Engineer: The target is a STAS/SEC14 domain-containing protein from Sphingomonadaceae: MLTIDVADDGLVELVVDGAISREDYDRVVATLEAQFATHRKVNVVEIVRAFGGIAPALWWQEVKWSFGHLDRFGRCAMVTDSGWIGPVARTLGAMLPIELRTFGTNELAAARAWARGSD

The starting binder is an antibody Fv: VH: QVQLVQSGAEVKKPGASVKVSCKASGYTFTDSAINWVRQATGQGLEWMGWMLVGVGNTGYAQKFQGRVTMTRNTSISTAYMELSSLRSEDTAVYYCARTYAEEYESYNRGMDVWGQGTTVTVSS VL: QSVLTQPPSVSAAPGQKVTISCSGSSSIMEGNYLYWYQQLPGTAPKLLIYSNDKRQSGIPDRFSGSKSGTSATLGITGLQTGDEADYYCGTYDYSDGITTVFGGGTKLTVL

The two are predicted to dock like this:
Amino acid sequence: MLTIDVADDGLVELVVDGAISREDYDRVVATLEAQFATHRKVNVVEIVRAFGGIAPALWWQEVKWSFGHLDRFGRCAMVTDSGWIGPVARTLGAMLPIELRTFGTNELAAARAWARGSD
Amino acid sequence: QVQLVQSGAEVKKPGASVKVSCKASGYTFTDSAINWVRQATGQGLEWMGWMLVGVGNTGYAQKFQGRVTMTRNTSISTAYMELSSLRSEDTAVYYCARTYAEEYESYNRGMDVWGQGTTVTVSS
Amino acid sequence: QSVLTQPPSVSAAPGQKVTISCSGSSSIMEGNYLYWYQQLPGTAPKLLIYSNDKRQSGIPDRFSGSKSGTSATLGITGLQTGDEADYYCGTYDYSDGITTVFGGGTKLTVL
Repeated sequence: MLTIDVADDGLVELVVDGAISREDYDRVVATLEAQFATHRKVNVVEIVRAFGGIAPALWWQEVKWSFGHLDRFGRCAMVTDSGWIGPVARTLGAMLPIELRTFGTNELAAARAWARGSD
Repeated sequence: QVQLVQSGAEVKKPGASVKVSCKASGYTFTDSAINWVRQATGQGLEWMGWMLVGVGNTGYAQKFQGRVTMTRNTSISTAYMELSSLRSEDTAVYYCARTYAEEYESYNRGMDVWGQGTTVTVSS
Repeated sequence: QSVLTQPPSVSAAPGQKVTISCSGSSSIMEGNYLYWYQQLPGTAPKLLIYSNDKRQSGIPDRFSGSKSGTSATLGITGLQTGDEADYYCGTYDYSDGITTVFGGGTKLTVL
């Protein structure tokens, strides 16, 4: 299950709690594309409460779509207490032309502030 | 100290395979990517591929697709690169190099720590 | 032929300044972070500059980087004989997954 919220300033918040379906993916893409229409770069906070997996074909489609839009992302905050999701996100982010940080779930306010441009 | 230590020099015949090891220490190995880069004598750096250590995913340069395999053993903090169907033009020094981001950093780092290199000589 | 173009060699006297250029197509250079590596004779490369202009820990401030448009520059001031090395620029290429490309390298001679 995936929940999407868009703040008044264009910050996109995603809450992942379970498996990611085709419908979830389509909603995320539609939301991000709508934000691209009014923002040169879109800031994102992704909160992973529980990750229930994603179909391999859908995963590959998400990767391909994301690589076609790397220049449209600003700051990306990953909020998770997972011992493996955070480190993987940081390692991948270190090879991407985006600003990515990881935060614990007790740091959600800091994650939101950083994604909006605070230091 | 953060360190990558590679296996020793290898001499191989054309058509053989070589497997080079890269042992990491001083950091959490599974939180990194390991790159493999080679350099023939008097030549520049040639990137071969990378692995996200924590999950085992790889990306290979197209030139090496089908001949290179990158693996790891996380229990001993060691990455491996195997190159098959060796030719004389594969004679080079092979480096491992890590990509790593500290917690709370947003820097897009390159290859911040390199192994000492492993000379592979392919001759008849 | 390299995707990133560097001059094959540069030289300057001790105490002088030198710059090393790196250029490529807009698809490789614009929006991408640029890295500089030093390779002393007989040694592994060492990261000098990451993310266009940030010095790696332990690198003296006489090394600097900049990037504008399709061109990047490594600057070295107060040249020392120990700076004699090969210098490589590198960047990530996102056109088919994530790959790394290096420039052909520049040999710096300190006369």

Where do they meet?

Analyst: Mainly along the target's helix from Pro87 to Met95 and the following loop and strand. Structures and outcomes alike are computed, with each mutation's effect inferred from a predicted interface rather than measured. Binder residues carry VH or VL, all others are the target's, and numbering is sequential along each chain. The template is the best design so far.

Engineer: Is VH p.Ala33Val/VL p.Ile98Thr predicted to improve on the start?

Analyst: No, it is a large step backward. In the template, VH Ala33 rests against Met95, and VL Ile98 against Phe67, Met95 and Leu96. The candidate has no reliable placement. Crowding or added polarity at this hydrophobic patch could be responsible.

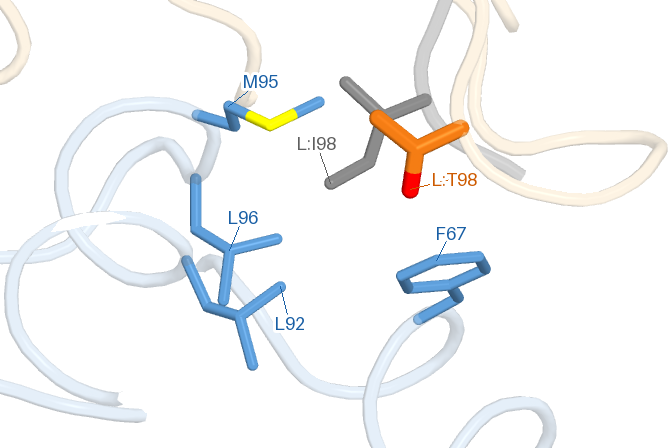
VL p.Ile98Thr, old side chain gray and new orange, with target Phe67, Leu92, Met95 and Leu96 in blue. In every panel, a dashed line is a polar contact in that particular model; the text goes by what most predictions agree on, which may be fewer bonds.

Engineer: If VH p.Ser32Ile/p.Trp50Arg were the only difference, would binding stay the same?

Analyst: No, it is predicted to decrease. VH Ser32 grazes Thr91 and VH Trp50 lies against Met95, but their replacements' contacts are uncertain. Trading an aromatic ring for a charge beside methionine may hurt, though neither mutation is isolated.

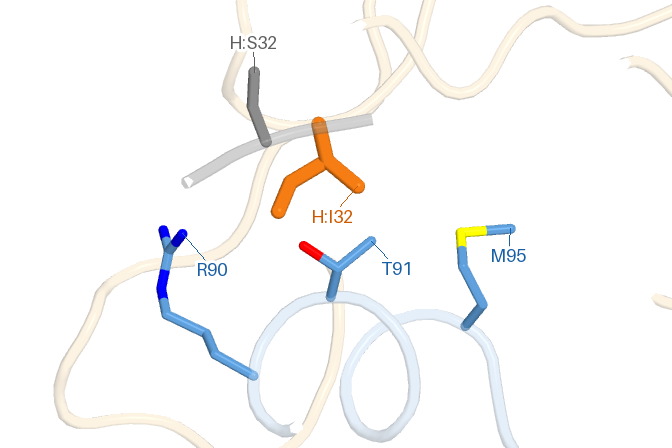
VH p.Ser32Ile with target Arg90, Thr91 and Met95.

Engineer: Summarise the consequence of VH p.Glu102Leu.

Analyst: Reduced predicted binding. VH Glu102 only brushes Arg90, and the candidate cannot be placed confidently. The negative charge may help near that arginine even without a close contact.

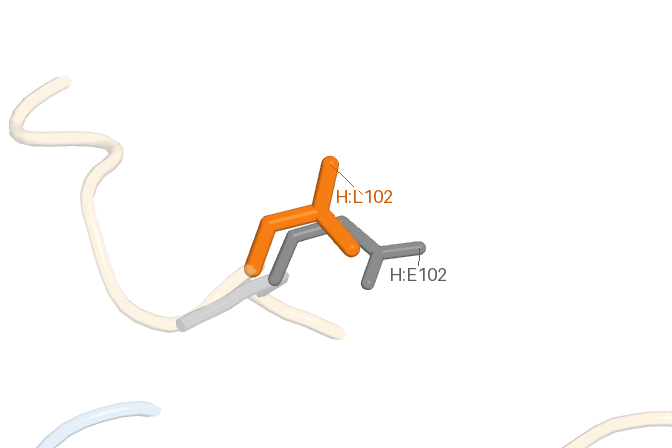
VH p.Glu102Leu, with no target residue close enough to draw.

Engineer: Is VH p.Val55Ile/p.Ala101Gly an improvement?

Analyst: Yes, a predicted improvement, and it becomes the template. VH Val55 scarcely reaches Trp84 and Val88, whereas the longer isoleucine nestles against both. VH Ala101's packing against Arg90 gives way to a hydrogen bond from the glycine backbone. Either mutation could supply the gain.

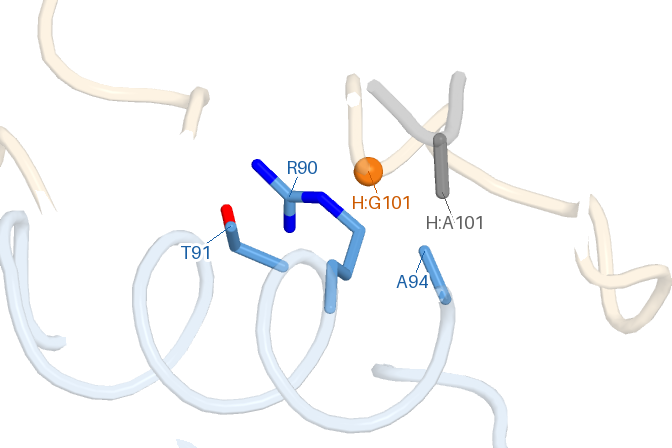
VH p.Ala101Gly with target Arg90, Thr91 and Ala94.

Engineer: With VH p.Gly54Ala alone added, would binding stay the same?

Analyst: No, it is predicted to increase, so the mutation is kept. Glycine has no consistent contact, while alanine lightly touches Trp84, Pro87 and Val88. Its methyl plausibly helps cover this nonpolar surface, although VH Asp31 loses its packing against Pro87.

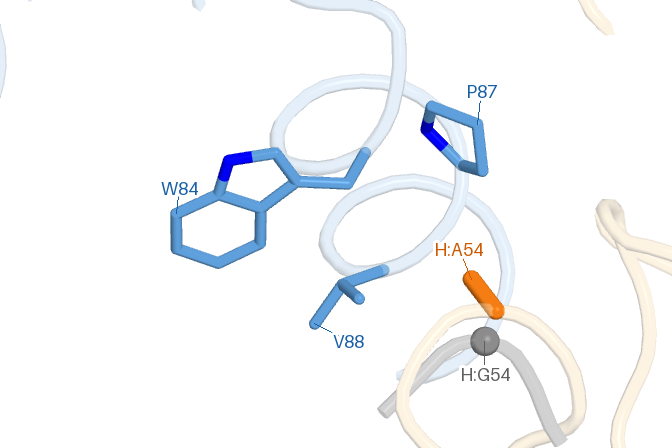
VH p.Gly54Ala with target Trp84, Pro87 and Val88.

Engineer: Summarise the effect of VH p.Tyr104Asp.

Analyst: Essentially unaltered predicted binding, so the template stays. Both side chains merely skim Arg101, suggesting that the added charge finds no strong partner. VH Trp50 also loses its packing against Met95.

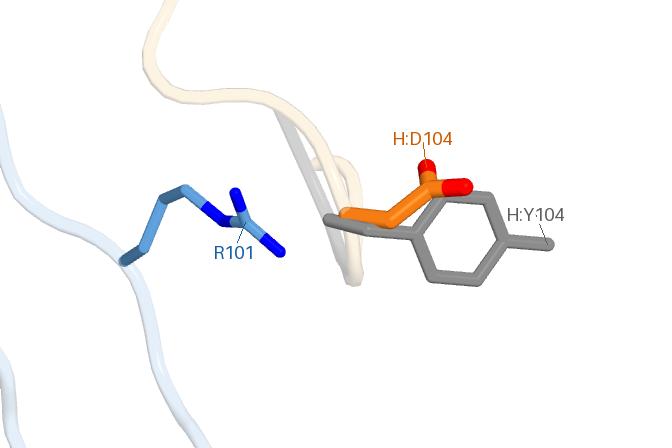
VH p.Tyr104Asp with target Arg101.

Engineer: Is VH p.Leu52Met/p.Asn108Val predicted to beat the template?

Analyst: No, it is roughly equal and is not kept. VH Met52 retains leucine's contacts with Thr91 and Leu92 and adds Val88. VH Val108 exchanges asparagine's hydrogen bonds to the Gly93 and Leu96 backbone for glancing contacts. A gain and a loss may cancel.

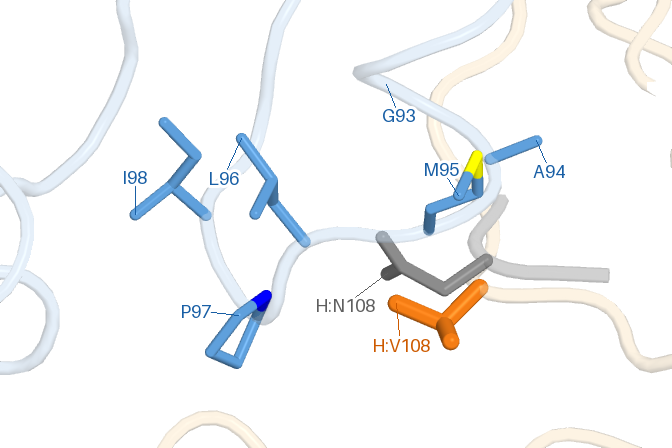
VH p.Asn108Val with target Gly93 through Ile98.

Engineer: Would VH p.Asn108Tyr leave binding unchanged?

Analyst: No, modelled binding decreases. Tyrosine lies along Leu96 through Glu99 and bonds to the backbone of Ile98 and Glu99 instead of Gly93 and Leu96. The original bonds appear to be worth more than this broader contact.

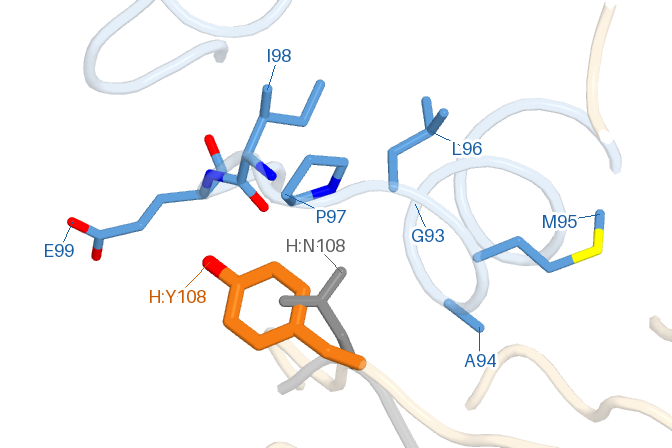
VH p.Asn108Tyr with target Gly93 through Glu99.

Engineer: Sum up VH p.Thr99Phe/p.Glu103Tyr.

Analyst: Greatly reduced predicted binding. VH Thr99 sits lightly against Thr91, Ala94 and Met95, and VH Glu103 leans on Arg90. No dependable arrangement emerges for the candidate. Phenylalanine may crowd the helix, and tyrosine removes a charge that complements arginine.

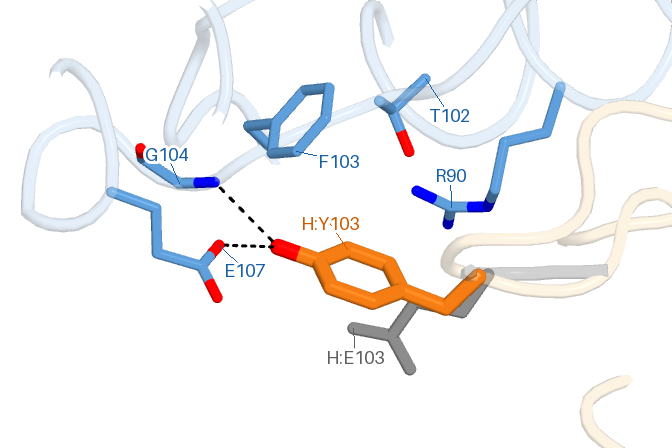
VH p.Glu103Tyr with target Arg90, Thr102, Phe103, Gly104 and Glu107.

Engineer: Does VH p.Leu52Asn/p.Tyr104Asp improve matters?

Analyst: No, it is predicted to be far worse. VH Leu52 presses against Thr91 and Leu92, VH Tyr104 grazes Arg101, and the new contacts are unresolved. Since the aspartate alone is about neutral, the likely cause is polar asparagine replacing a hydrophobic contact.

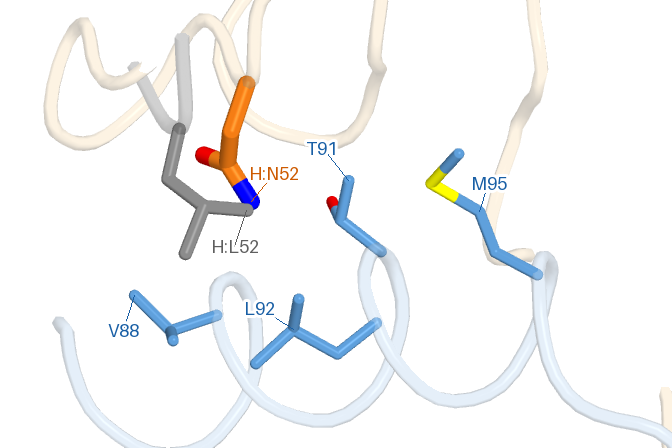
VH p.Leu52Asn with target Val88, Thr91, Leu92 and Met95.

Engineer: Would binding hold steady with VH p.Tyr107Phe/p.Asn108Val?

Analyst: No, it is expected to fall sharply. VH Phe107 brushes Ala94, as tyrosine does, and also Gly93. VH Val108 again forfeits the bonds to the target backbone. That may contribute, but the same valine is tolerated alongside VH Met52, so the contacts do not fully explain the drop.

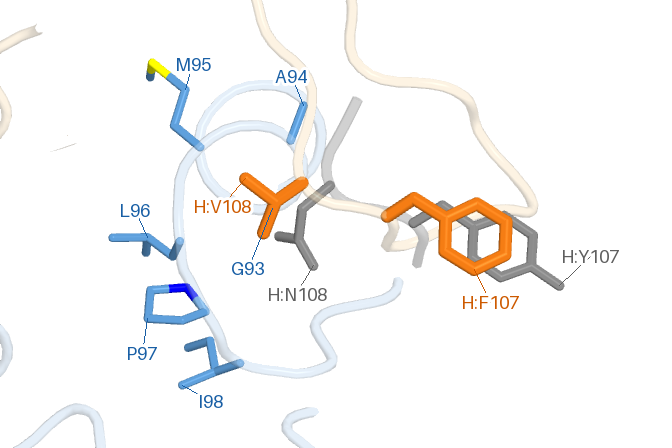
VH p.Tyr107Phe/p.Asn108Val with target Gly93 through Ile98.

Engineer: Summarise what VH p.Ser32Arg/p.Ser106Met does.

Analyst: Much weaker predicted binding. In this template, the VH Ser32 backbone hydrogen-bonds to Thr91, and VH Ser106 rests against Glu99. The candidate's placement is uncertain, and either longer side chain might fit poorly.

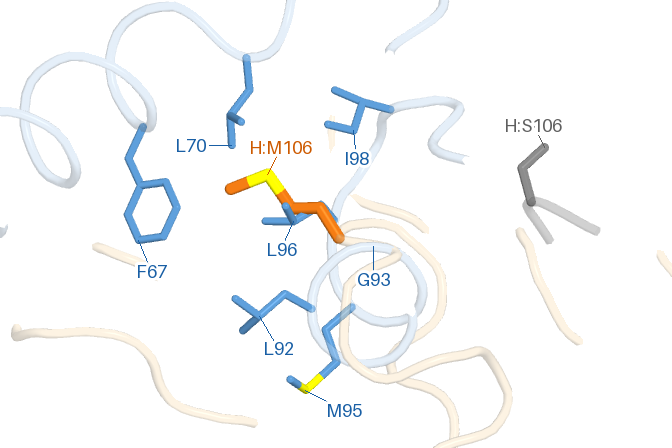
VH p.Ser106Met, laid onto the template's pose, with target residues including Phe67, Leu70, Met95 and Leu96.

Engineer: Is VH p.Thr99Met an improvement?

Analyst: No, a large predicted setback. Methionine packs against Ala94 and Met95, where threonine touches lightly. Elsewhere, VH Asp31 gains packing with Pro87 and VH Gly101 a bond to Arg90, but VH Ile55 loses Trp84 and VH Glu103 nears the like-charged Glu107. The extra bulk may shift the whole interface unfavorably.

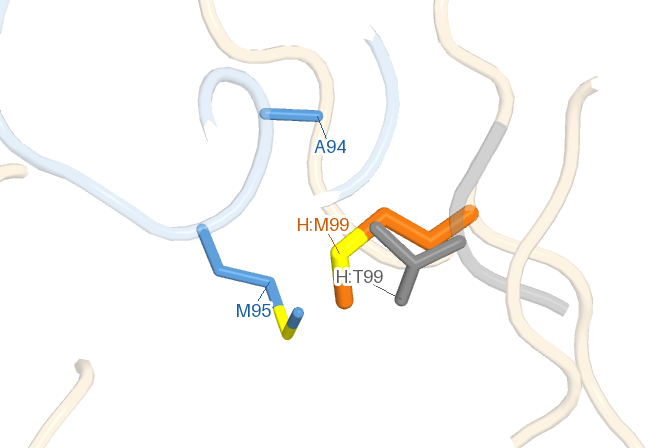
VH p.Thr99Met with target Ala94 and Met95.

Engineer: If VH p.Tyr107Val/p.Asn108Ser were the only difference, would binding stay the same?

Analyst: No, predicted binding increases, making this the template. VH Val107 skims Ala94, as tyrosine does. VH Ser108 preserves the bonds to Gly93 and Leu96 and adds packing against Ala94, while VH Ser106 gains a bond to the Leu100 backbone. Smaller side chains may let the loop settle closer, though neither mutation can take sole credit.

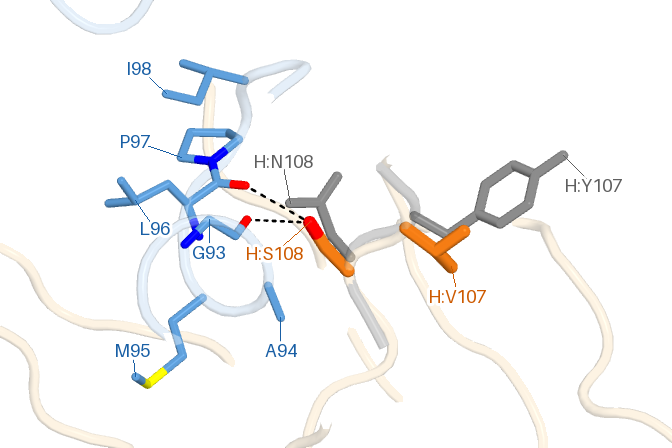
VH p.Tyr107Val/p.Asn108Ser with target Gly93 through Ile98.

Engineer: Summarise the consequence of VH p.Thr30Val.

Analyst: About the same predicted binding, and the template stays. Both residues hardly reach Pro87 and Thr91, so exchanging a hydroxyl for a methyl probably matters little here.

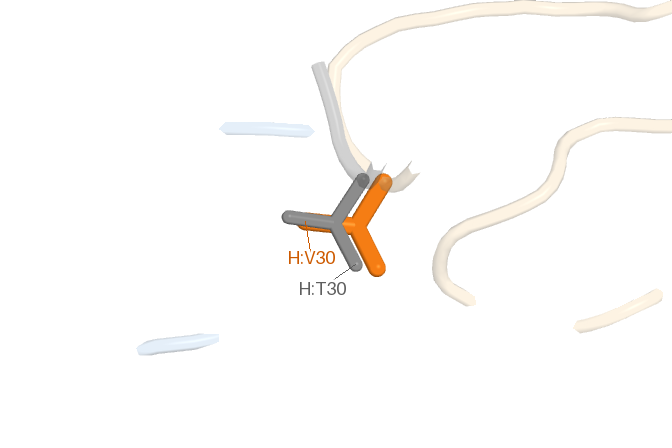
VH p.Thr30Val, with no target residue near enough to show.

Engineer: Which candidate ranks best overall?

Analyst: The one carrying VH p.Gly54Ala/p.Val55Ile/p.Ala101Gly/p.Tyr107Val/p.Asn108Ser. Its predicted binding is far better than the start's, with moderate confidence in the interface. Its sequence is: VH: QVQLVQSGAEVKKPGASVKVSCKASGYTFTDSAINWVRQATGQGLEWMGWMLVAIGNTGYAQKFQGRVTMTRNTSISTAYMELSSLRSEDTAVYYCARTYGEEYESVSRGMDVWGQGTTVTVSS VL: QSVLTQPPSVSAAPGQKVTISCSGSSSIMEGNYLYWYQQLPGTAPKLLIYSNDKRQSGIPDRFSGSKSGTSATLGITGLQTGDEADYYCGTYDYSDGITTVFGGGTKLTVL

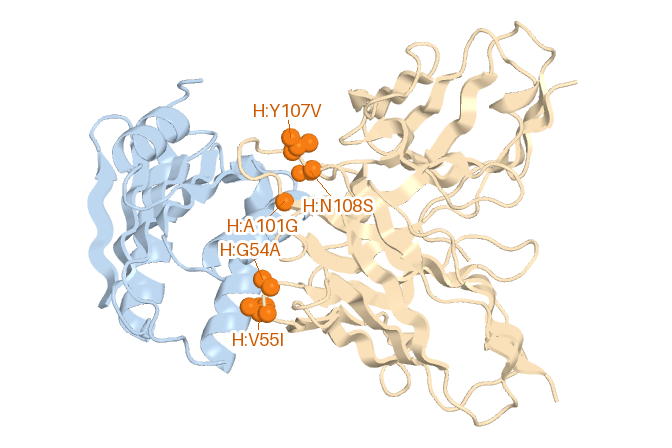
The final complex, target pale blue and binder pale orange, with side chains that differ from the start as orange spheres.

Engineer: What does this target want from a binder?

Analyst: The predictions favor hydrophobic cover: VH Ala54 and VH Ile55 near Trp84 and Val88, and a nonpolar residue such as VH Leu52 against Thr91 and Leu92. VH Trp50, VL Tyr33, VL Tyr92, VL Tyr94 and VL Ile98 line the patch around Phe67, Met95 and Pro97.

They also favor acidic residues near Arg90, namely the salt-bridging VH Asp31, VH Glu102 and VH Glu103, and a small hydrogen-bonding residue such as VH Ser108 at the Gly93 and Leu96 backbone. They disfavor bulk at VH positions 99 and 108, even when it adds contacts, and probably polar replacements within the hydrophobic cover.